The starting design is a 69-residue helical minibinder that lies against the sulfurtransferase TusA from Alphaproteobacteria, mainly along its own third helix. The structures are computed, and every verdict on binding is a prediction from a modeled interface rather than a measurement.

Target sequence: MTKKILLDVKGLRCPIPVLRAEKIVKKLKTGDTLEVLTTDPKSIQDFKAFCKVANCLFQSFKKTKGVFTILICKGI

Starting design: SNEEEFEEILRIARIVAELVKKDVKSEKDIEAIVKIFRKILIKRGFSPSNIEQGRIIVYIFLNRLLNQQ

The two are predicted to dock like this:
């Protein structure tokens, strides 16, 4: 079974959300997912860049009532 | 301590981003700058864990500069 981890970084600004994501992702296995909750709209581009450098797949994001939910999958 | 080392790395990352802000025009520019940044941190003897976090941070900073257009 693959794992799905929730990371709540609402109200936090660059670079804290990405740093916390990195600490989780390095302990995940290929196919595990990280769901990120953030309120900073600039986090979308930050997490796309993070996926490039941390070998993750940026799967999707959605916005609901000022909260962005970002879905990331651990690669190889 | 590791926290003091990381704060130093973060300070260097901010300085580098400010220094090159007019010169970042493509992803290849980011990759080149990050390589140099990583070499500086290795030469300073910082821990591998903090160097990796610093690499990610400076990449994020430079990516924001590139996408300000």
């Amino acid at each position: 079974m693959t794992k799905k981890i929730l990371l709540d970084v609402k109200g936090l600004r660059c670079p804290i959300p990405v740093l916390r994501a990195e600490k989780i992702v390095k302990k995940l296995k290929t196919g595990d997912t990280l769901e990120v909750l953030t309120t900073d709209p600039k986090s979308i581009q930050d997490f796309k860049a993070f996926c490039k450098v941390a070998n993750c797949l940026f799967q999707s994001f959605k916005k609901t009532k000022g909260v962005f939910t970002i879905l990331i999958c651990k690669g190889i | 301590s590791n926290e003091e080392e990381f704060e130093e790395i973060l300070r260097i990352a901010r300085i580098v981003a400010e220094l090159v802000k007019k010169d970042v025009k493509s992803e290849k520019d980011i990759e080149a700058i990050v390589k140099i940044f990583r070499k500086i941190l290795i030469k300073r003897g910082f821990s591998p864990s903090n160097i990796e976090q610093g690499r990610i941070i400076v990449y994020i900073f430079l990516n924001r500069l590139l996408n300000q257009q």

The binder's Phe6, Gln53 and Ile57 gather around target Leu19. Gln53 also hydrogen-bonds to target Glu22, and Ile57 reaches target Pro15. In the middle, the binder's Ile56, Tyr59, Ile60 and Asn63 cover a largely nonpolar patch that includes target Ala49, Phe50 and Val53. Farther along, the binder's Phe61 and Arg64 meet target Cys14, and Arg64 forms salt bridges with target Asp40 and Asp46, despite the nearby positive charge of target Lys42.

In round 1, p.Glu52Leu/p.Arg55Val/p.Asn63Phe is predicted to render the binder far less potent at binding the target. Originally, Glu52 grazes target Glu22, Arg55 hydrogen-bonds to the backbone of target Val53, and Asn63 rests on target Ala49. The variant cannot be placed reliably. A phenyl ring may be too bulky beside Ala49, but none of the substitutions is tested alone.

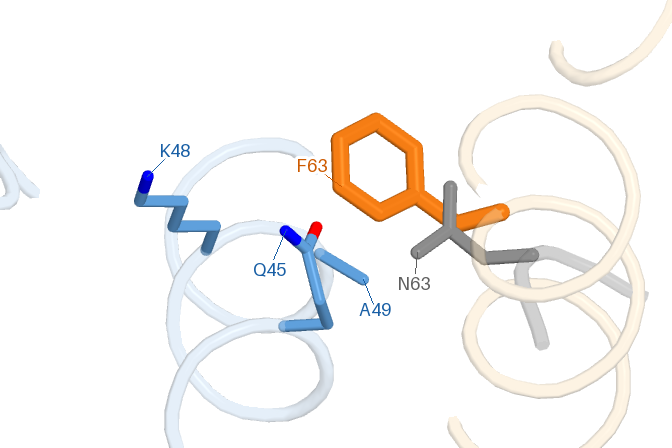
The p.Asn63Phe site is shown with the old side chain in gray, the new one in orange, and target Gln45, Lys48 and Ala49 in blue. Here and below, any dashes link polar atoms that lie close in one sampled model; the text goes by what most predictions agree on, which may be fewer bonds.

In round 2, p.Phe6Asp/p.Glu52Arg/p.Ile57Leu likely disfavors complex formation, according to the prediction. Asp6 and Arg52 gain salt bridges with target Lys23 and Glu22, respectively, and Leu57 stays on target Pro15 and Leu19. Although other contacts also appear, binder Ile60 loses target Ala49 and Phe50, and binder Phe61 loses target Cys14. The new charge pairs apparently do not repay that lost packing.

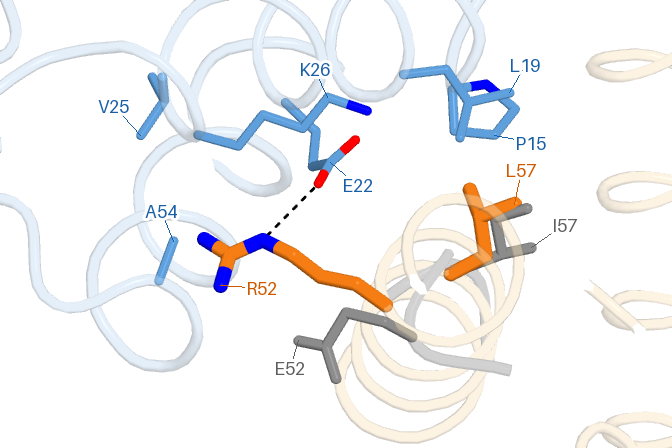
The p.Ile57Leu and p.Glu52Arg sites appear with target Pro15, Leu19, Glu22 and Lys26.

Round 3 tries p.Ile60Asn alone, and predicted binding is greatly weakened relative to the working design, still the starting sequence. Ile60 lies against target Asp46, Ala49 and Phe50, whereas the variant finds no dependable binding position. Asparagine is similar in size but polar, and burying an amide without hydrogen-bond partners is costly, so this site probably needs a nonpolar side chain.

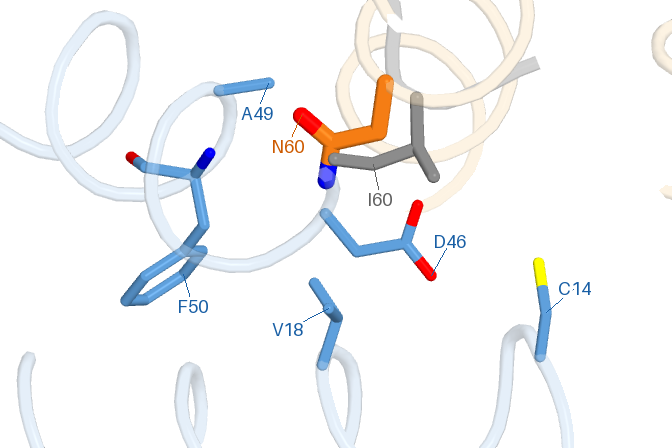
The p.Ile60Asn variant is laid onto the earlier pose beside target Val18, Asp46, Ala49 and Phe50.

In round 4, p.Arg55Gln/p.Ile60Gln/p.Arg64His, within the binding region, is predicted to strongly disfavor binding. No trustworthy complex emerges. Position 60 again turns polar, and histidine, shorter and mostly uncharged, is a poor stand-in for the arginine that bridges target Asp40 and Asp46. Either could matter, as could replacing Arg55, the hydrogen-bond partner of target Val53.

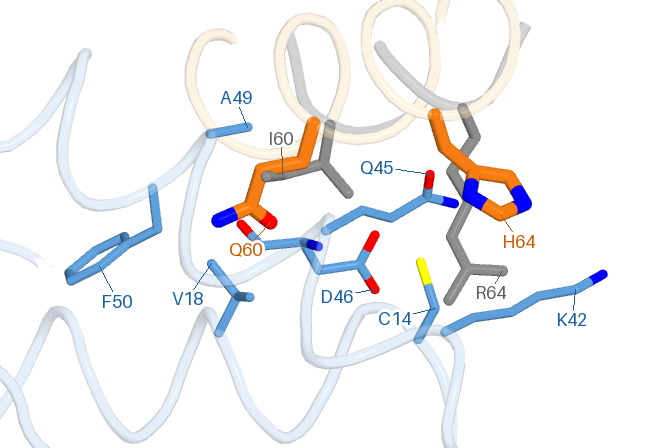
The p.Arg64His and p.Ile60Gln substitutions are overlaid on the earlier pose near target Cys14, Lys42, Asp46 and Phe50.

In round 5, p.Ile57Val is expected to render the binder more potent at binding the target. Valine is one carbon smaller and touches the same target residues, Pro15 and Leu19, so the contacts alone do not explain the gain. Perhaps the smaller side chain lets the helix seat more comfortably. Val57 enters the working design.

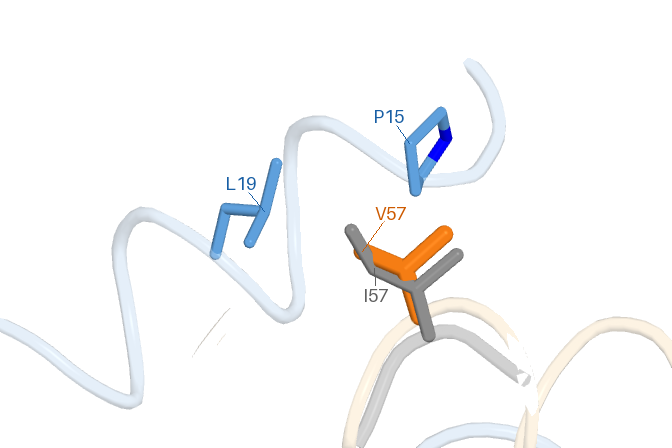
The p.Ile57Val site faces target Pro15 and Leu19.

In round 6, the prediction is that p.Arg55Ser/p.Tyr59Trp/p.Ile60Tyr heavily disfavors complex formation. In the working design, Arg55 now only brushes target Val53, while Tyr59 covers target Ala49 and Val53. The variant has no reliable placement. Enlarging neighbors 59 and 60 together plausibly overfills the middle of the interface.

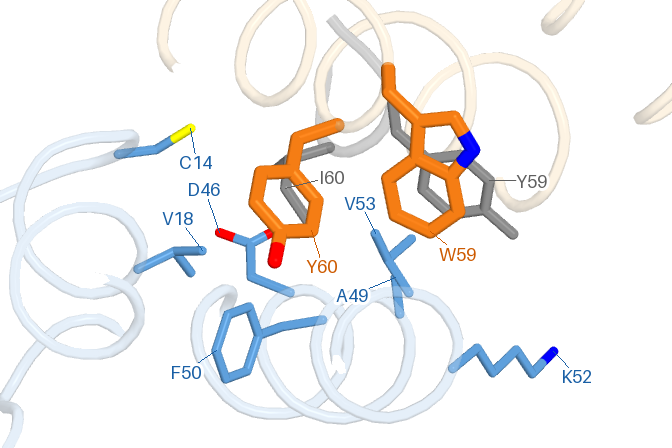
The p.Ile60Tyr and p.Tyr59Trp sites appear with target Asp46, Ala49, Phe50 and Val53.

Round 7 brings p.Asn63Arg, and computed binding is weakened relative to the working design. Both side chains rest on target Ala49, leaving no obvious cause. Arginine adds length and charge without gaining a salt bridge, which may suit this small nonpolar neighbor poorly. Asn63 stays.

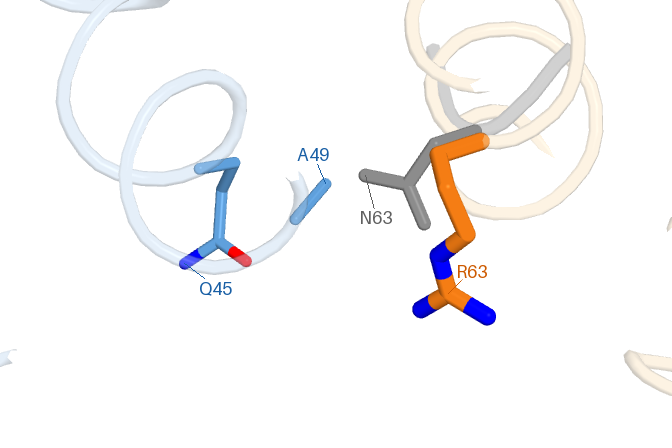
The p.Asn63Arg site is drawn beside target Gln45 and Ala49.

In round 8, p.Asp23Lys/p.Arg55Val/p.Ile56Leu, partly within the binding region, is predicted to favor binding. Ile56 at this stage touches only target Glu22, whereas Leu56 also reaches target Phe50. Binder Ile60 meanwhile trades target Ala49 for Val18. Neither Lys23 nor Val55 makes a lasting contact, so leucine, which branches farther from the backbone, is a plausible but unproven source of the gain. All three substitutions are carried forward.

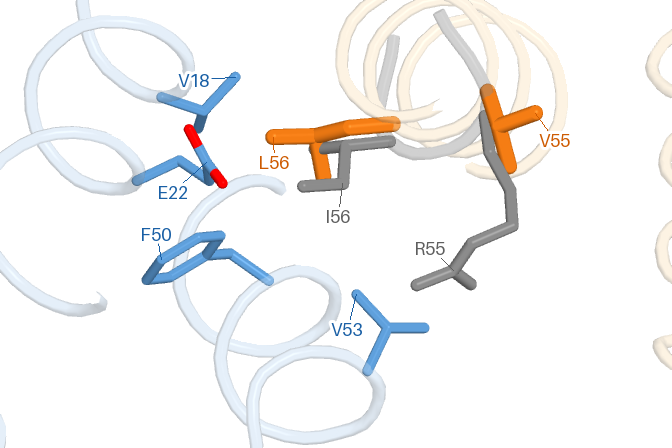
The p.Ile56Leu and p.Arg55Val sites appear with target Val18, Glu22, Phe50 and Val53.

In round 9, p.Val57Ile is predicted to render the binder much less potent at binding the target. The restored isoleucine still meets target Pro15 and Leu19. This mirrors round 5 in a new background and suggests that the fit there is sensitive to a single carbon, even when the partners stay the same.

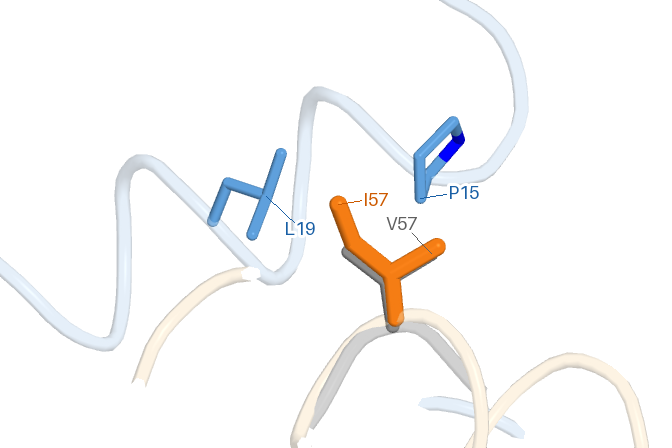
The p.Val57Ile site is shown against target Pro15 and Leu19.

In round 10, p.Ile12Leu/p.Glu18Arg/p.Leu65Ile likely favors complex formation, as modeled. None of these binder positions contacts the target consistently, before or after, but binder Tyr59 gains a hydrogen bond to the backbone of target Ala49. The effect may be indirect, through the way the binder's helices settle together. All three join the working design.

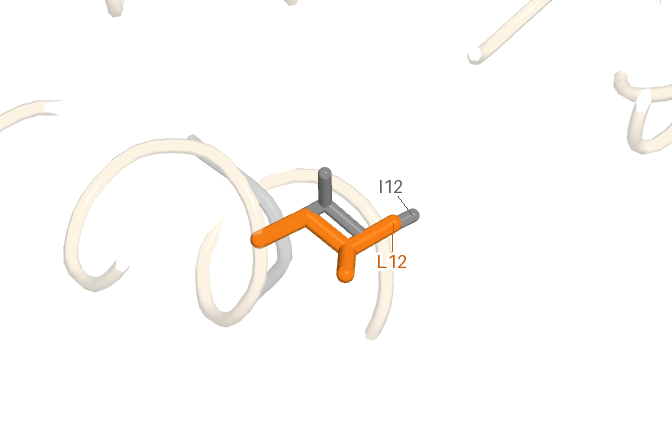
The p.Ile12Leu site is shown with no target residue near enough to draw.

Round 11 tests p.Phe6Leu/p.Leu56Arg/p.Phe61Tyr, and predicted binding falls far below that of the working design. Arg56 gains a salt bridge with target Glu22 and a hydrogen bond to the backbone of target Val53, but gives up leucine's contacts with target Val18 and Phe50. Position 6 loses target Leu19, position 61 loses target Pro15, and the hydrogen bonds from binder Gln53 and Tyr59 disappear. As in round 2, a new charge pair seems poor compensation for nonpolar packing.

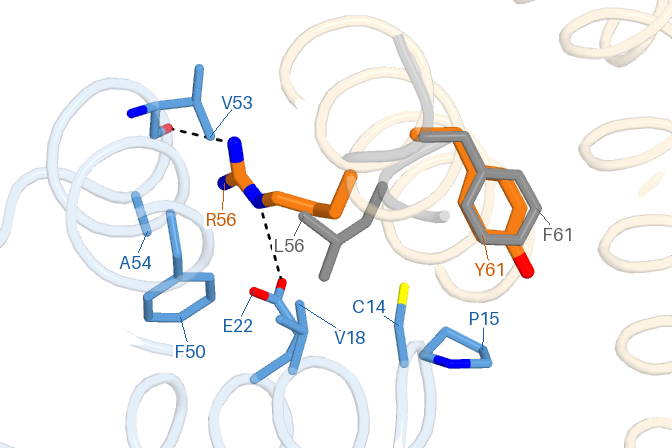
The p.Leu56Arg and p.Phe61Tyr sites appear with target Cys14, Pro15, Val18, Glu22, Phe50 and Val53.

In round 12, p.Tyr59Val/p.Ile60Gly/p.Asn63Val, within the binding region, is expected to strongly disfavor binding. The variant cannot be positioned with confidence. Glycine removes the side chain that sits on target Val18 and Asp46 and tends to destabilize helices, while valine cannot supply tyrosine's hydrogen bond to target Ala49. Together they probably hollow out the interface.

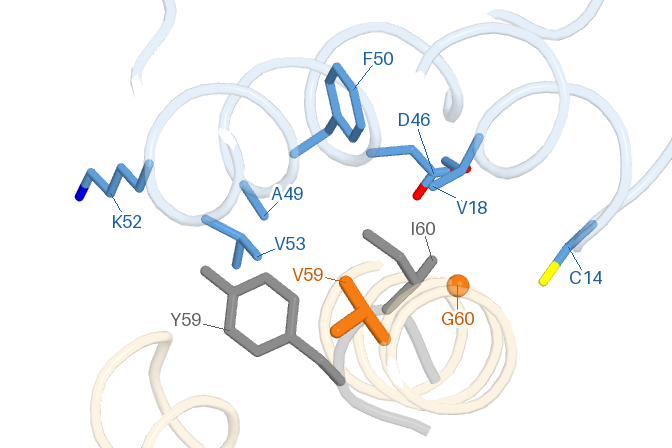
The p.Tyr59Val and p.Ile60Gly sites are drawn with target Val18, Asp46, Ala49 and Val53.

In round 13, p.Gln53Leu/p.Tyr59Leu/p.Arg64Glu is predicted to render the binder far less potent at binding the target. No credible arrangement of the complex results. The leucines lack the groups that hydrogen-bond to target Glu22 and Ala49, and Glu64 would face target Asp40 and Asp46, presumably turning attraction into repulsion.

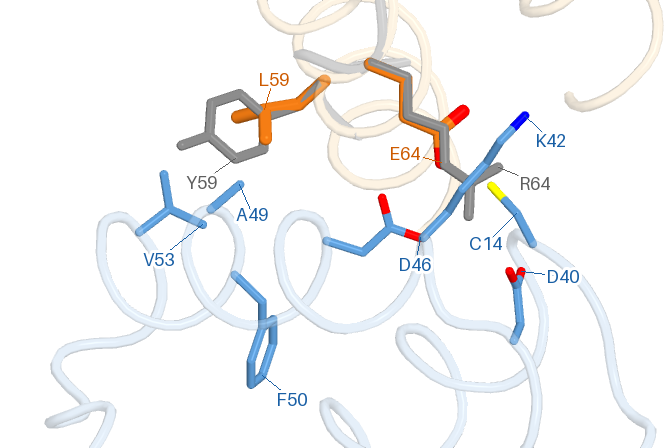
The p.Arg64Glu and p.Tyr59Leu substitutions are laid onto the earlier pose near target Asp40, Lys42, Asp46, Ala49 and Val53.

In round 14, p.Gln53Asp/p.Val55Arg/p.Leu56Ile likely disfavors complex formation, by a wide predicted margin. Asp53 pairs with target Lys23, but puts a negative charge beside target Glu22, where glutamine offers a hydrogen bond. Ile56 loses target Val18 and Phe50, consistent with round 8, and Arg55 merely skims target Val53. The Tyr59 hydrogen bond also goes, along with a salt bridge that the working design makes between binder Glu27 and target Lys52.

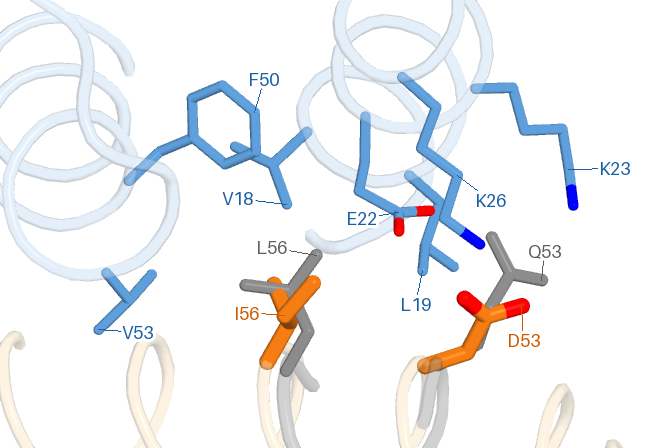
The p.Gln53Asp and p.Leu56Ile sites appear with target Val18, Leu19, Glu22, Lys23 and Phe50.

Round 15 introduces p.Leu10Arg/p.Gln53Phe/p.Arg64Ile, and computed binding is greatly weakened relative to the working design. Leu10 has only a glancing contact with target Pro15, and the variant's placement is too uncertain to interpret. Nonpolar side chains at 53 and 64 cannot keep the polar links to target Glu22, Asp40 and Asp46, which may account for the drop.

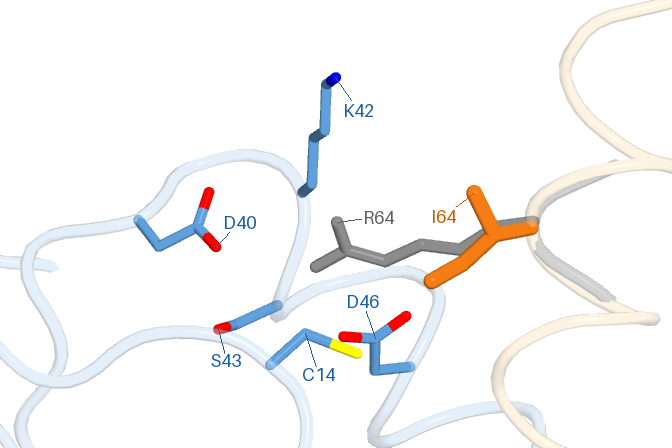
The p.Arg64Ile substitution is overlaid on the earlier pose beside target Cys14, Asp40, Lys42 and Asp46.

In round 16, p.Arg14Lys/p.Gln53Phe/p.Tyr59Arg, in and around the binding region, is predicted to strongly disfavor binding. The binder shifts, with Phe53 lying against target Glu22, Phe50 and Val53 instead of Leu19. Arg59 loses tyrosine's hold on target Ala49 and Val53, and Lys14 loses a faint contact with target Pro15. Binder Val57 also leaves target Leu19, and the Glu27 salt bridge breaks. The new packing apparently cannot replace the old.

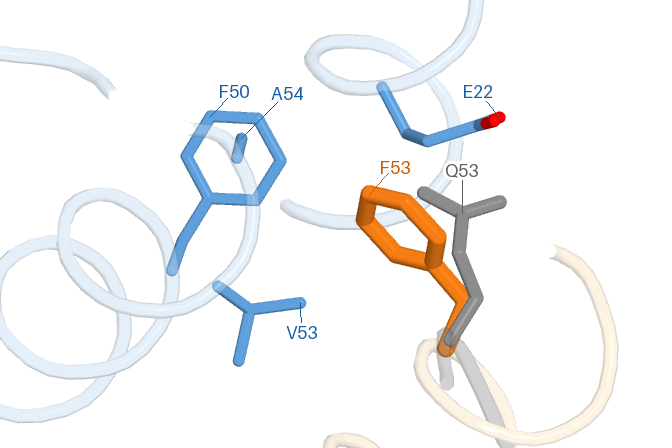
The p.Gln53Phe site is shown with the old binder laid onto the new pose, near target Glu22, Phe50, Val53 and Ala54.

The best design overall is the working design from round 10, carrying p.Ile12Leu/p.Glu18Arg/p.Asp23Lys/p.Arg55Val/p.Ile56Leu/p.Ile57Val/p.Leu65Ile. It is predicted to bind far better than the start, with a confidently modeled interface.

Final design: SNEEEFEEILRLARIVARLVKKKVKSEKDIEAIVKIFRKILIKRGFSPSNIEQGVLVVYIFLNRILNQQ

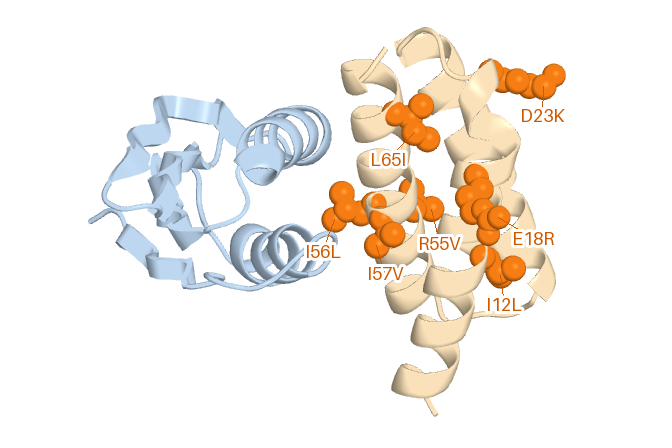
The whole final complex shows the target in pale blue, the binder in pale orange, and side chains that differ from the start as orange spheres.

Against this target, the predictions favor a helix with closely sized nonpolar side chains at its center. Valine at 57 suits target Pro15 and Leu19, and isoleucine at 60 suits target Val18 and Asp46, both supported by single substitutions. Leucine at 56 reaches target Val18 and Phe50, though its evidence comes from combined changes. Binder Phe6 flanks this core on target Leu19, as does Phe61 on target Cys14 and Pro15.

Around the core, the favored design keeps a neutral Gln53 for target Glu22, an aromatic, hydrogen-bonding Tyr59 and a compact Asn63 for target Ala49, a positive Arg64 for target Asp40 and Asp46, and a negative Glu27 for target Lys52. The predictions argue against polar, bulky or absent side chains at 60, enlargement at 57 or 63, acidic residues facing the target's acidic ones, and salt bridges gained at the expense of nonpolar packing.